A binder to this site on the DUF4258 domain-containing protein from Corynebacterium faced a mixed chemical problem. Basic side chains projected from helices, neighbouring strands interspersed aliphatic groups with arginines, and a polar loop presented a glutamate. The binder was an antibody Fv, numbered sequentially along each chain. All structures and binding outcomes described here were computed, and none was measured in an assay.

Target sequence: MAEQGIGPDNSVNYIAKGNPSRPPNYVAGITPHAQKRMAERGVSREQVIDAVAAPDRYLWSSENNTWNVARGNLRIAINNNAWVVTVIKLR

Starting design: VH: QVQLVQSGAEVKKPGSSVKVSCKASGGTFGLYAISWVRQAPGQGLEWMGGIVPFYEIINYAQKFQGRVTITADESTSTAYMELSSLRSEDTAVYYCARDIYDHLDLDGDINYRLGIWGQGTTVTVSS VL: QSALTQPASVSASPGQSITISCTGTSSDIGSYNSVSWYQQHPGKAPKLLIFDVSNRPSGVSHRFSGSKSGNTASLTISGLQAEDEADYYCSSNAGKNTLVFGTGTKVTVL

Binder residues are labelled VH or VL, and unlabelled residues belong to the target. In the starting model, VH Leu31 and VH Phe54 lay against the strands, while CDR-H3 reached from the Glu63 loop to Arg37 and Arg41. Each trial was built on the best design so far, termed the baseline, and compared with it.

Trial 1 changed VH tyrosine 101 to asparagine and VH aspartate 107 to tyrosine, both in CDR-H3. The pair was predicted to be roughly affinity-neutral and was not retained. VH Asn101 no longer rested against Glu63, and VH Tyr107 exchanged the aspartate's salt bridges with Arg37 and Arg41 for a backbone hydrogen bond to Arg41 as the pose shifted. Removing the acid also removed a like charge near Glu40, which may have offset these losses.

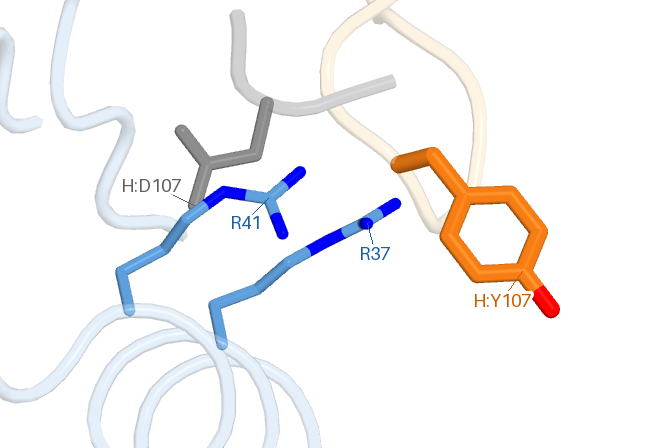
VH aspartate 107 to tyrosine near Arg37 and Arg41, with the old binder laid onto the new pose, the old side chain gray, the new one orange and target residues blue. In every panel, a dashed line is a polar contact in that particular model; some don't hold up in repeat predictions, and the text doesn't count them.

Trial 2 changed VH leucine 31 to histidine in CDR-H1. The modelled complex appeared less stable than the baseline, and the edit was dropped. The leucine had packed against Leu59, Ser61 and Asn68. The variant could not be placed reliably, so its contacts were unknown, although a flat, polar ring would plausibly be a poorer partner for Leu59.

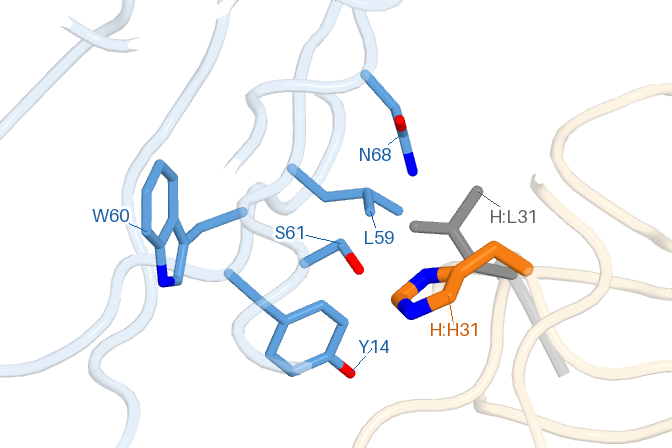
VH leucine 31 to histidine, shown with Leu59, Trp60, Ser61 and Asn68.

Trial 3 changed VH leucine 31 to methionine. Predicted binding was weaker than in the baseline, so the leucine stayed. The binding geometry was again uncertain. Because methionine is also nonpolar, the two results together suggested that leucine's compact, branched shape mattered beyond its hydrophobicity.

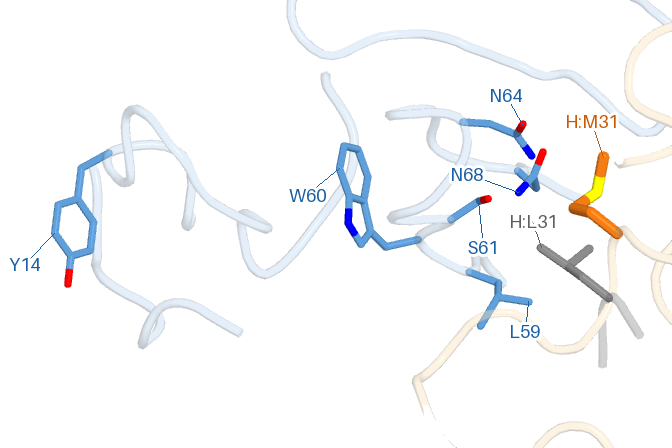
VH leucine 31 to methionine, shown with Leu59, Ser61, Asn64 and Asn68.

Trial 4 changed VH phenylalanine 54 to isoleucine in CDR-H2. The edit was classed as strongly affinity-reducing in the prediction and was discarded. The ring had lain among Arg57, Leu59, Asn68, Ala70 and Arg75, where an aromatic face can cover both aliphatic groups and arginine side chains. No dependable pose emerged for isoleucine, whose smaller, beta-branched side chain probably could not span this surface.

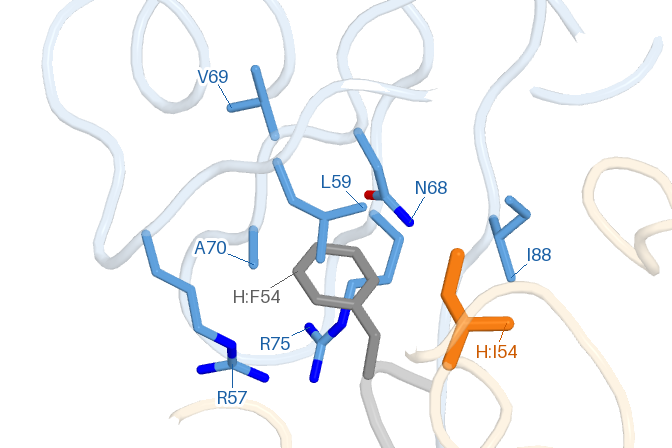
VH phenylalanine 54 to isoleucine, shown with Arg57, Leu59, Asn68, Ala70 and Arg75.

Trial 5 changed VH tyrosine 101 to phenylalanine. The computed complex appeared about as stable as the baseline, which was kept. The new ring only grazed Glu63, and in the shifted pose VH Asp107 stopped packing against Arg37. The tyrosine hydroxyl seemed to contribute little.

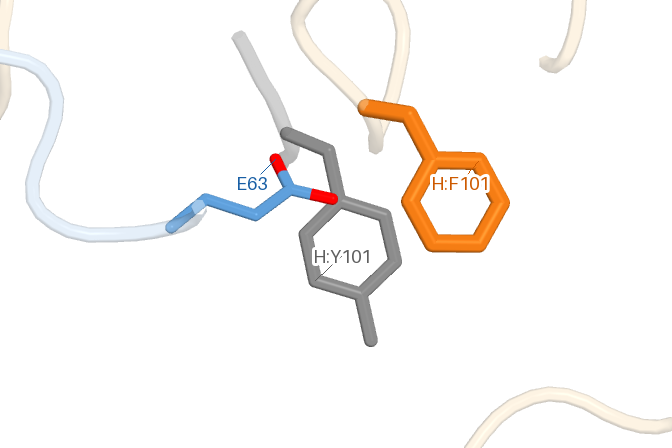
VH tyrosine 101 to phenylalanine beside Glu63.

Trial 6 changed VH glycine 30 to alanine in CDR-H1 and VH tyrosine 55 to phenylalanine in CDR-H2. The variant was predicted to bind more strongly and became the baseline. VH Ala30, like the glycine, scarcely reached Leu59. VH Phe55 gave up the hydrogen bond to Asn68 but stayed against Arg75 and Ile88. The pose moved, with VH Leu106 gaining a backbone hydrogen bond to Arg37 while VH Leu104 left Asn64 and Ala77 and VH Asp105 lost its bond to His33. Alanine may have steadied its loop, or the less polar ring may have suited Ile88, but the two edits were not separated.

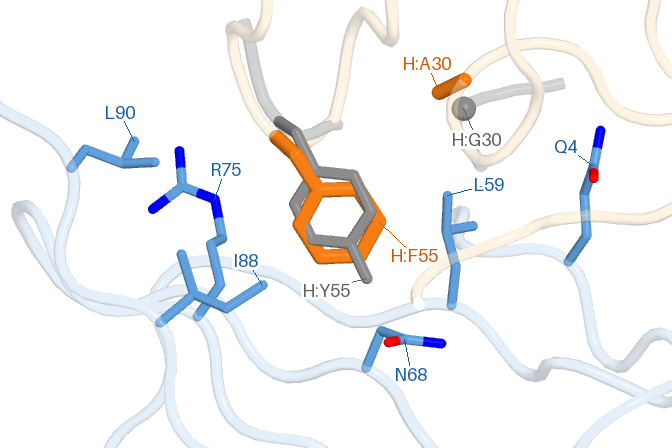
VH tyrosine 55 to phenylalanine and VH glycine 30 to alanine, shown with Leu59, Asn68, Arg75 and Ile88.

Trial 7 changed VH tyrosine 32 to arginine in CDR-H1. The edit was predicted to be affinity-enhancing and was carried forward. Where the tyrosine had only brushed Glu63, the arginine formed a salt bridge. In CDR-H3, VH Asp102 and VH Asp105 gained backbone hydrogen bonds to Glu63 and His33, respectively, and VH Leu104 returned to Asn64. The positive charge probably helped both by pairing with Glu63 and by easing its repulsion of nearby VH Asp102.

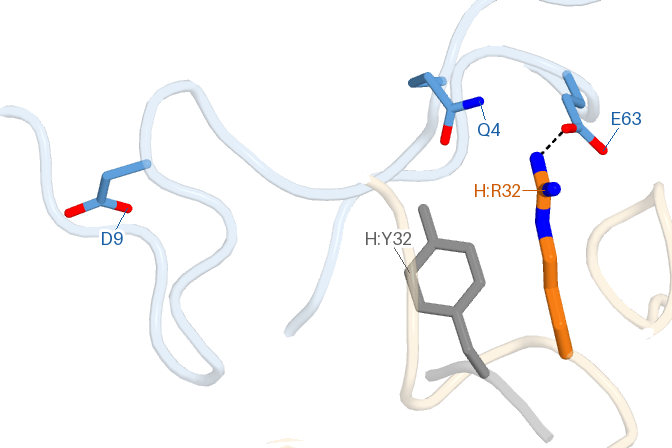
VH tyrosine 32 to arginine, shown with Gln4, Asp9 and Glu63.

Trial 8 changed VH aspartate 102 to glutamate and VH leucine 106 to proline, both in CDR-H3. The modelled complex appeared far less stable than the baseline, and neither edit was kept. VH Glu102 preserved the aspartate's contacts with Ser61 and Glu63. VH Pro106, however, lay against Ile88, having lost the leucine's packing on His33 and backbone bond to Arg37. The pose shifted, drawing VH Phe54 away from Arg57 and Val69, although VH Asp107 gained a salt bridge with Arg41. The contacts pointed toward the proline, but this trial alone could not assign the loss.

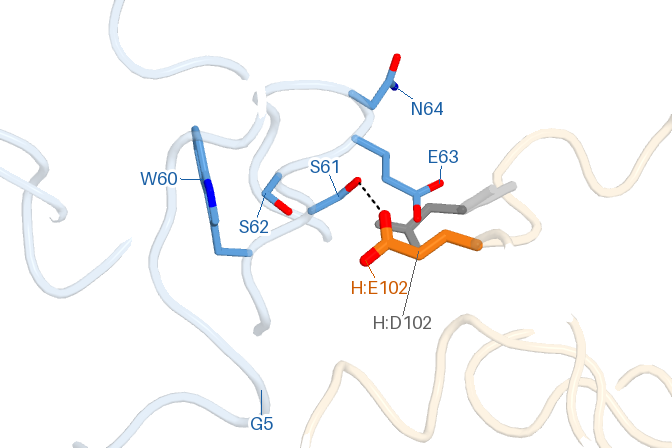
VH aspartate 102 to glutamate, shown with Ser61, Ser62, Glu63 and Asn64.

Trial 9 changed VH phenylalanine 29 to tyrosine in CDR-H1 and VH tyrosine 101 to phenylalanine. Binding was predicted to be weaker than in the baseline, and the pair was set aside. Neither ring at VH position 29 made lasting contact with the target, VH Phe101 remained against Glu63, and VH Asp102 lost its packing on Ser61. These small differences did not explain the result. Since VH Phe101 had been neutral on an earlier baseline, an indirect effect of VH Tyr29 on its loop was possible.

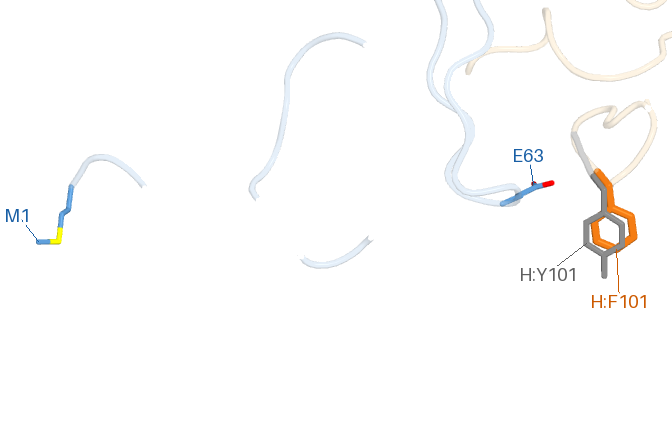
VH tyrosine 101 to phenylalanine, shown with Met1 and Glu63.

Trial 10 changed VH tyrosine 101 to glutamine and VH leucine 104 to asparagine in CDR-H3. The prediction classed the pair as about affinity-neutral, leaving the baseline unchanged. VH Gln101 largely withdrew from Glu63, while VH Asn104 kept the leucine's packing on Asn64 and added a hydrogen bond to it. VH Asp105 traded backbone bonds to His33 and Thr86 for one to Arg37. Gains and losses may have cancelled.

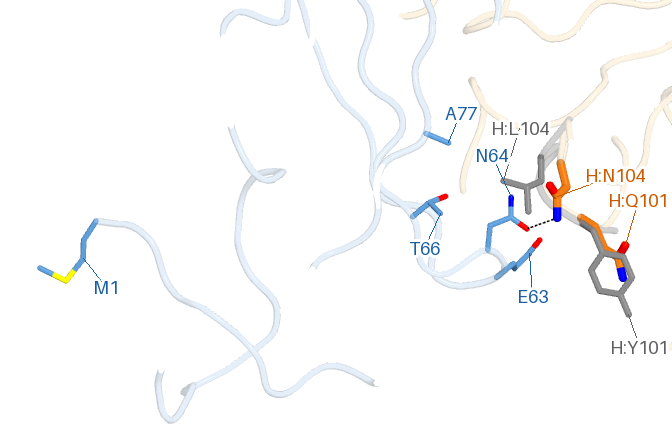
VH leucine 104 to asparagine and VH tyrosine 101 to glutamine, shown with Glu63, Asn64, Thr66 and Ala77.

Trial 11 changed VH threonine 28 to tyrosine in CDR-H1 and VH phenylalanine 54 to tyrosine. With these edits the computed complex appeared less stable, and the baseline stood. The threonine had no persistent contact in this baseline, and its replacement only skimmed Asp9 and Trp60. VH Tyr54 hydrogen-bonded to the backbone of Asn68 and Ala70 but no longer packed on Val69 and Ala70, and VH Glu56 lost its salt bridge with Arg75. The hydroxyl may have disturbed a close nonpolar fit, though its effect was not isolated.

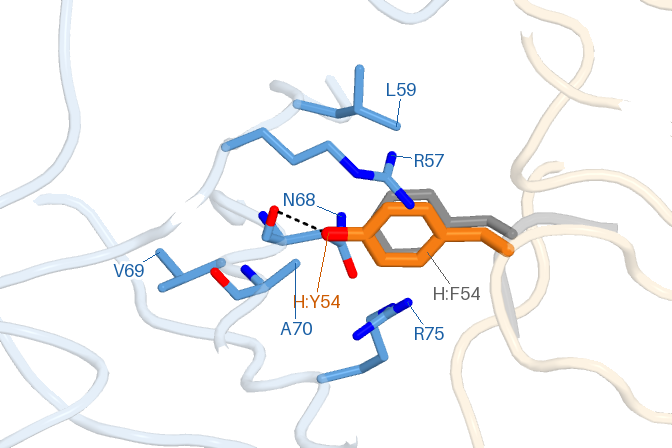
VH phenylalanine 54 to tyrosine, shown with Arg57, Leu59, Asn68, Val69, Ala70 and Arg75.

Trial 12 changed VH threonine 28 to glutamine and VH phenylalanine 54 to serine. Predicted binding was much weaker than in the baseline, and both edits were dropped. VH Gln28 made only glancing contact with Leu59 and Trp60. VH Ser54 offered a hydrogen bond to Asn68 in place of all the ring's packing, the pose moved, and the bridge from VH Glu56 to Arg75 broke. In light of trial 4, removal of the ring was the likelier cause.

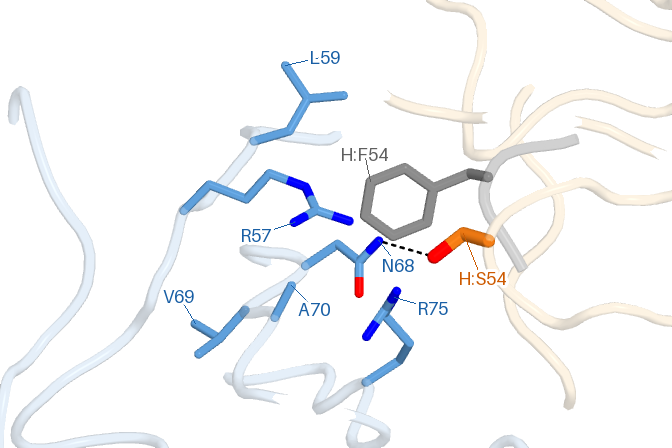
VH phenylalanine 54 to serine, shown with Arg57, Leu59, Asn68, Ala70 and Arg75.

Trial 13 changed VH leucine 106 to proline alone. The edit was predicted to be strongly affinity-reducing and was not adopted. The proline again left His33 and Arg37 for Ile88. In the displaced pose, VH Phe54, VH Phe55 and VH Asp102 lost packing on Arg57, Ile88 and Ser61, respectively, despite a new bridge from VH Asp107 to Arg41. Proline's constrained backbone probably reshaped CDR-H3, and this edit was sufficient for a loss like that in trial 8.

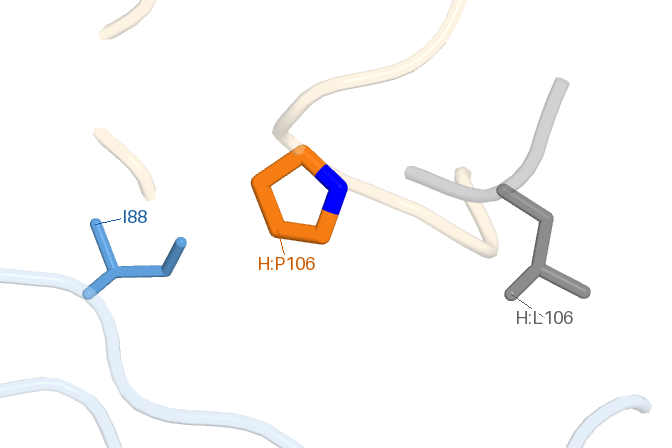
VH leucine 106 to proline beside Ile88, with the old binder laid onto the new pose.

Trial 14 changed VH tyrosine 101 to arginine and VH aspartate 105 to glycine in CDR-H3. The modelled complex appeared about as stable as the baseline, which remained in place. VH Arg101 hardly reached Glu63 and formed no salt bridge. The aspartate had paired with Arg37 and Arg41, hydrogen-bonded to His33 and Thr86, and packed on Thr86 and Ile88, whereas glycine only grazed the latter two. VH Leu106 also lost its backbone bond to Arg37. The contacts did not account for the neutral outcome. The aspartate's bonds may have done little more than repay the cost of desolvating it, or the arginine may have compensated.

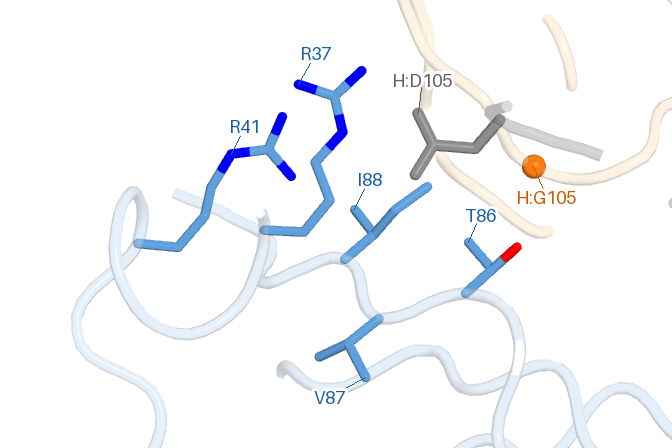
VH aspartate 105 to glycine, shown with Arg37, Arg41, Thr86 and Ile88.

Trial 15 changed VH isoleucine 100 to proline in CDR-H3. The variant was predicted to bind far more weakly than the baseline and was discarded. Both side chains made only marginal contact with Glu63, yet the pose shifted and VH Leu106 lost its backbone bond to Arg37. That bond had also disappeared in trial 14 without a net penalty, so a broader distortion of the loop seemed the better explanation.

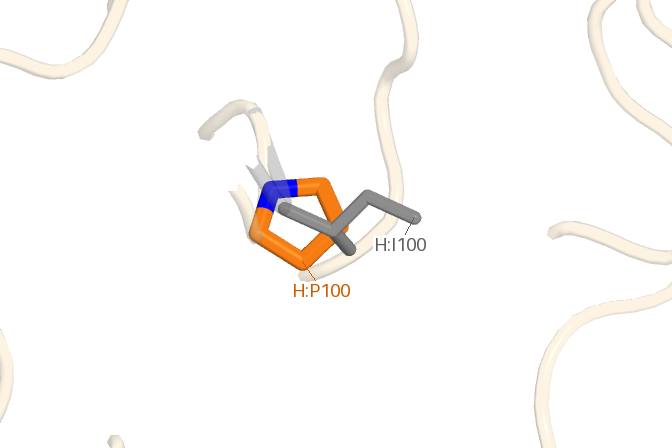
VH isoleucine 100 to proline, with no target residue close enough to be drawn.

Trial 16 changed VH histidine 103 to phenylalanine in CDR-H3 and VL lysine 96 to aspartate in CDR-L3. The pair was classed as strongly affinity-enhancing in the prediction and became the baseline. The histidine had scarcely met Asn64, whereas VH Phe103 hydrogen-bonded to it through the backbone. Neither residue at VL position 96 held a contact with the target. So modest a contact change did not explain so large a gain. The ring may have stabilised CDR-H3, or the charge reversal may have favoured approach to the basic site, but neither edit was tested alone.

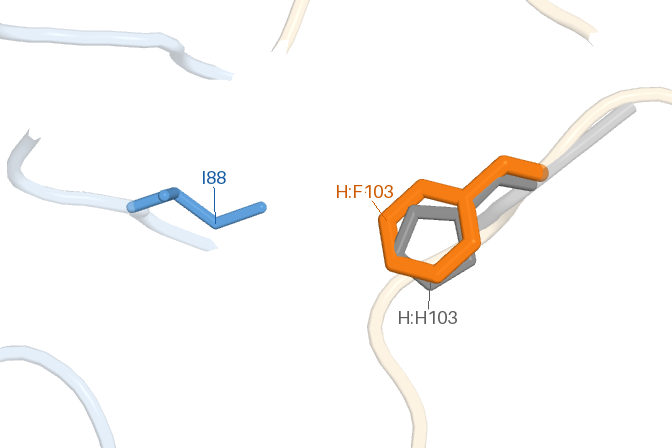
VH histidine 103 to phenylalanine, shown with Ile88.

Trial 17 changed VH aspartate 105 to tyrosine. The computed complex appeared much less stable than the baseline, so the aspartate was kept. Tyrosine packed against Arg37 and Ile88 and hydrogen-bonded to Arg41, but the salt bridges were gone. The bond from VH Phe103 to Asn64 and the bridge from VH Asp107 to Lys36 also disappeared, although VH Leu31 and VH Phe54 gained contacts along the strands. Because glycine had been tolerated in trial 14, albeit with a second edit and on an earlier baseline, added bulk was a more plausible cause than lost charge alone.

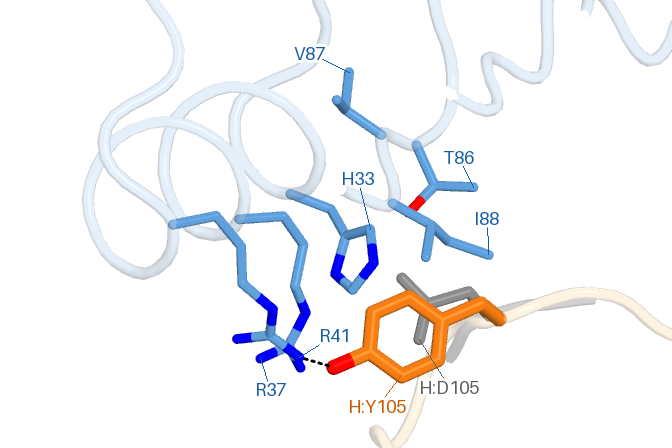
VH aspartate 105 to tyrosine, shown with His33, Arg37, Arg41, Thr86 and Ile88.

Trial 18 changed VH phenylalanine 54 to aspartate and VH leucine 104 to threonine. Predicted binding was far weaker than in the baseline, and the pair was not retained. VH Thr104 still packed on Asn64. VH Asp54 formed a salt bridge with Arg57 and kept the backbone bond to Arg75, but the ring's packing vanished, as did the bridge from framework residue VH Glu74 to Arg57. The new ion pair thus appeared merely to replace an existing one while leaving nonpolar surface uncovered.

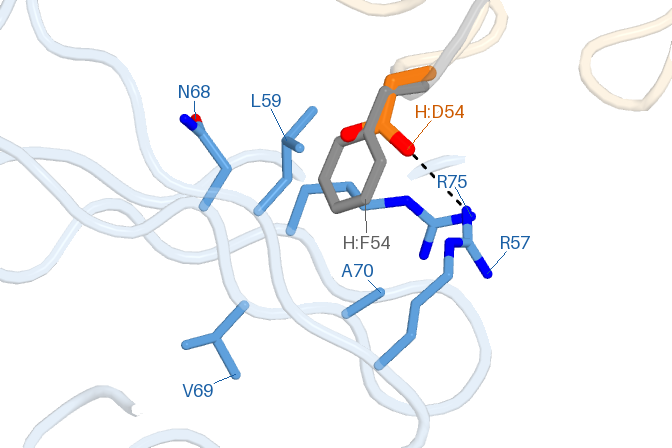
VH phenylalanine 54 to aspartate, shown with Arg57, Leu59, Asn68, Ala70 and Arg75.

The best design overall was the baseline from trial 16. It carried VH glycine 30 to alanine, tyrosine 32 to arginine, tyrosine 55 to phenylalanine and histidine 103 to phenylalanine, together with VL lysine 96 to aspartate. Its interface was modelled with confidence, and it was predicted to bind far better than the starting design.

Final design: VH: QVQLVQSGAEVKKPGSSVKVSCKASGGTFALRAISWVRQAPGQGLEWMGGIVPFFEIINYAQKFQGRVTITADESTSTAYMELSSLRSEDTAVYYCARDIYDFLDLDGDINYRLGIWGQGTTVTVSS VL: QSALTQPASVSASPGQSITISCTGTSSDIGSYNSVSWYQQHPGKAPKLLIFDVSNRPSGVSHRFSGSKSGNTASLTISGLQAEDEADYYCSSNAGDNTLVFGTGTKVTVL

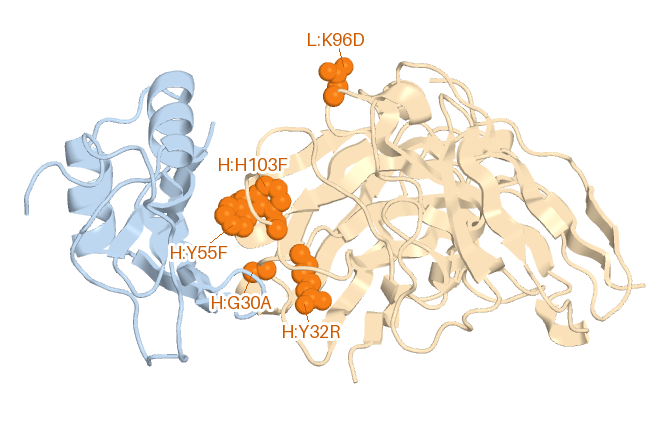
The whole final complex, with the target pale blue, the binder pale orange and side chains that differ from the start as orange spheres.

The predictions favoured nonpolar coverage of the target's strands, with complementary charges around it. Phenylalanine at VH 54, among Arg57, Leu59, Val69, Ala70 and Arg75, was preferred to every replacement tried, as was leucine at VH 31 against Leu59. Arginine at VH 32, paired with Glu63, gave the only predicted gain traceable to a single edit. Phenylalanine at VH 55, against Arg75 and Ile88, was favoured jointly with VH Ala30, and VH Phe103 jointly with VL Asp96. Acids at VH 56 and 74 paired with Arg75 and Arg57, and those at VH 105 and 107 met Lys36, Arg37 and Arg41, although the latter two acids could each be replaced in a paired edit without net loss. VH 101 accepted varied side chains. The predictions argued against proline at VH 100 or 106, a bulky ring at VH 105, and trading the packing of VH Phe54 for hydrogen bonds or a salt bridge.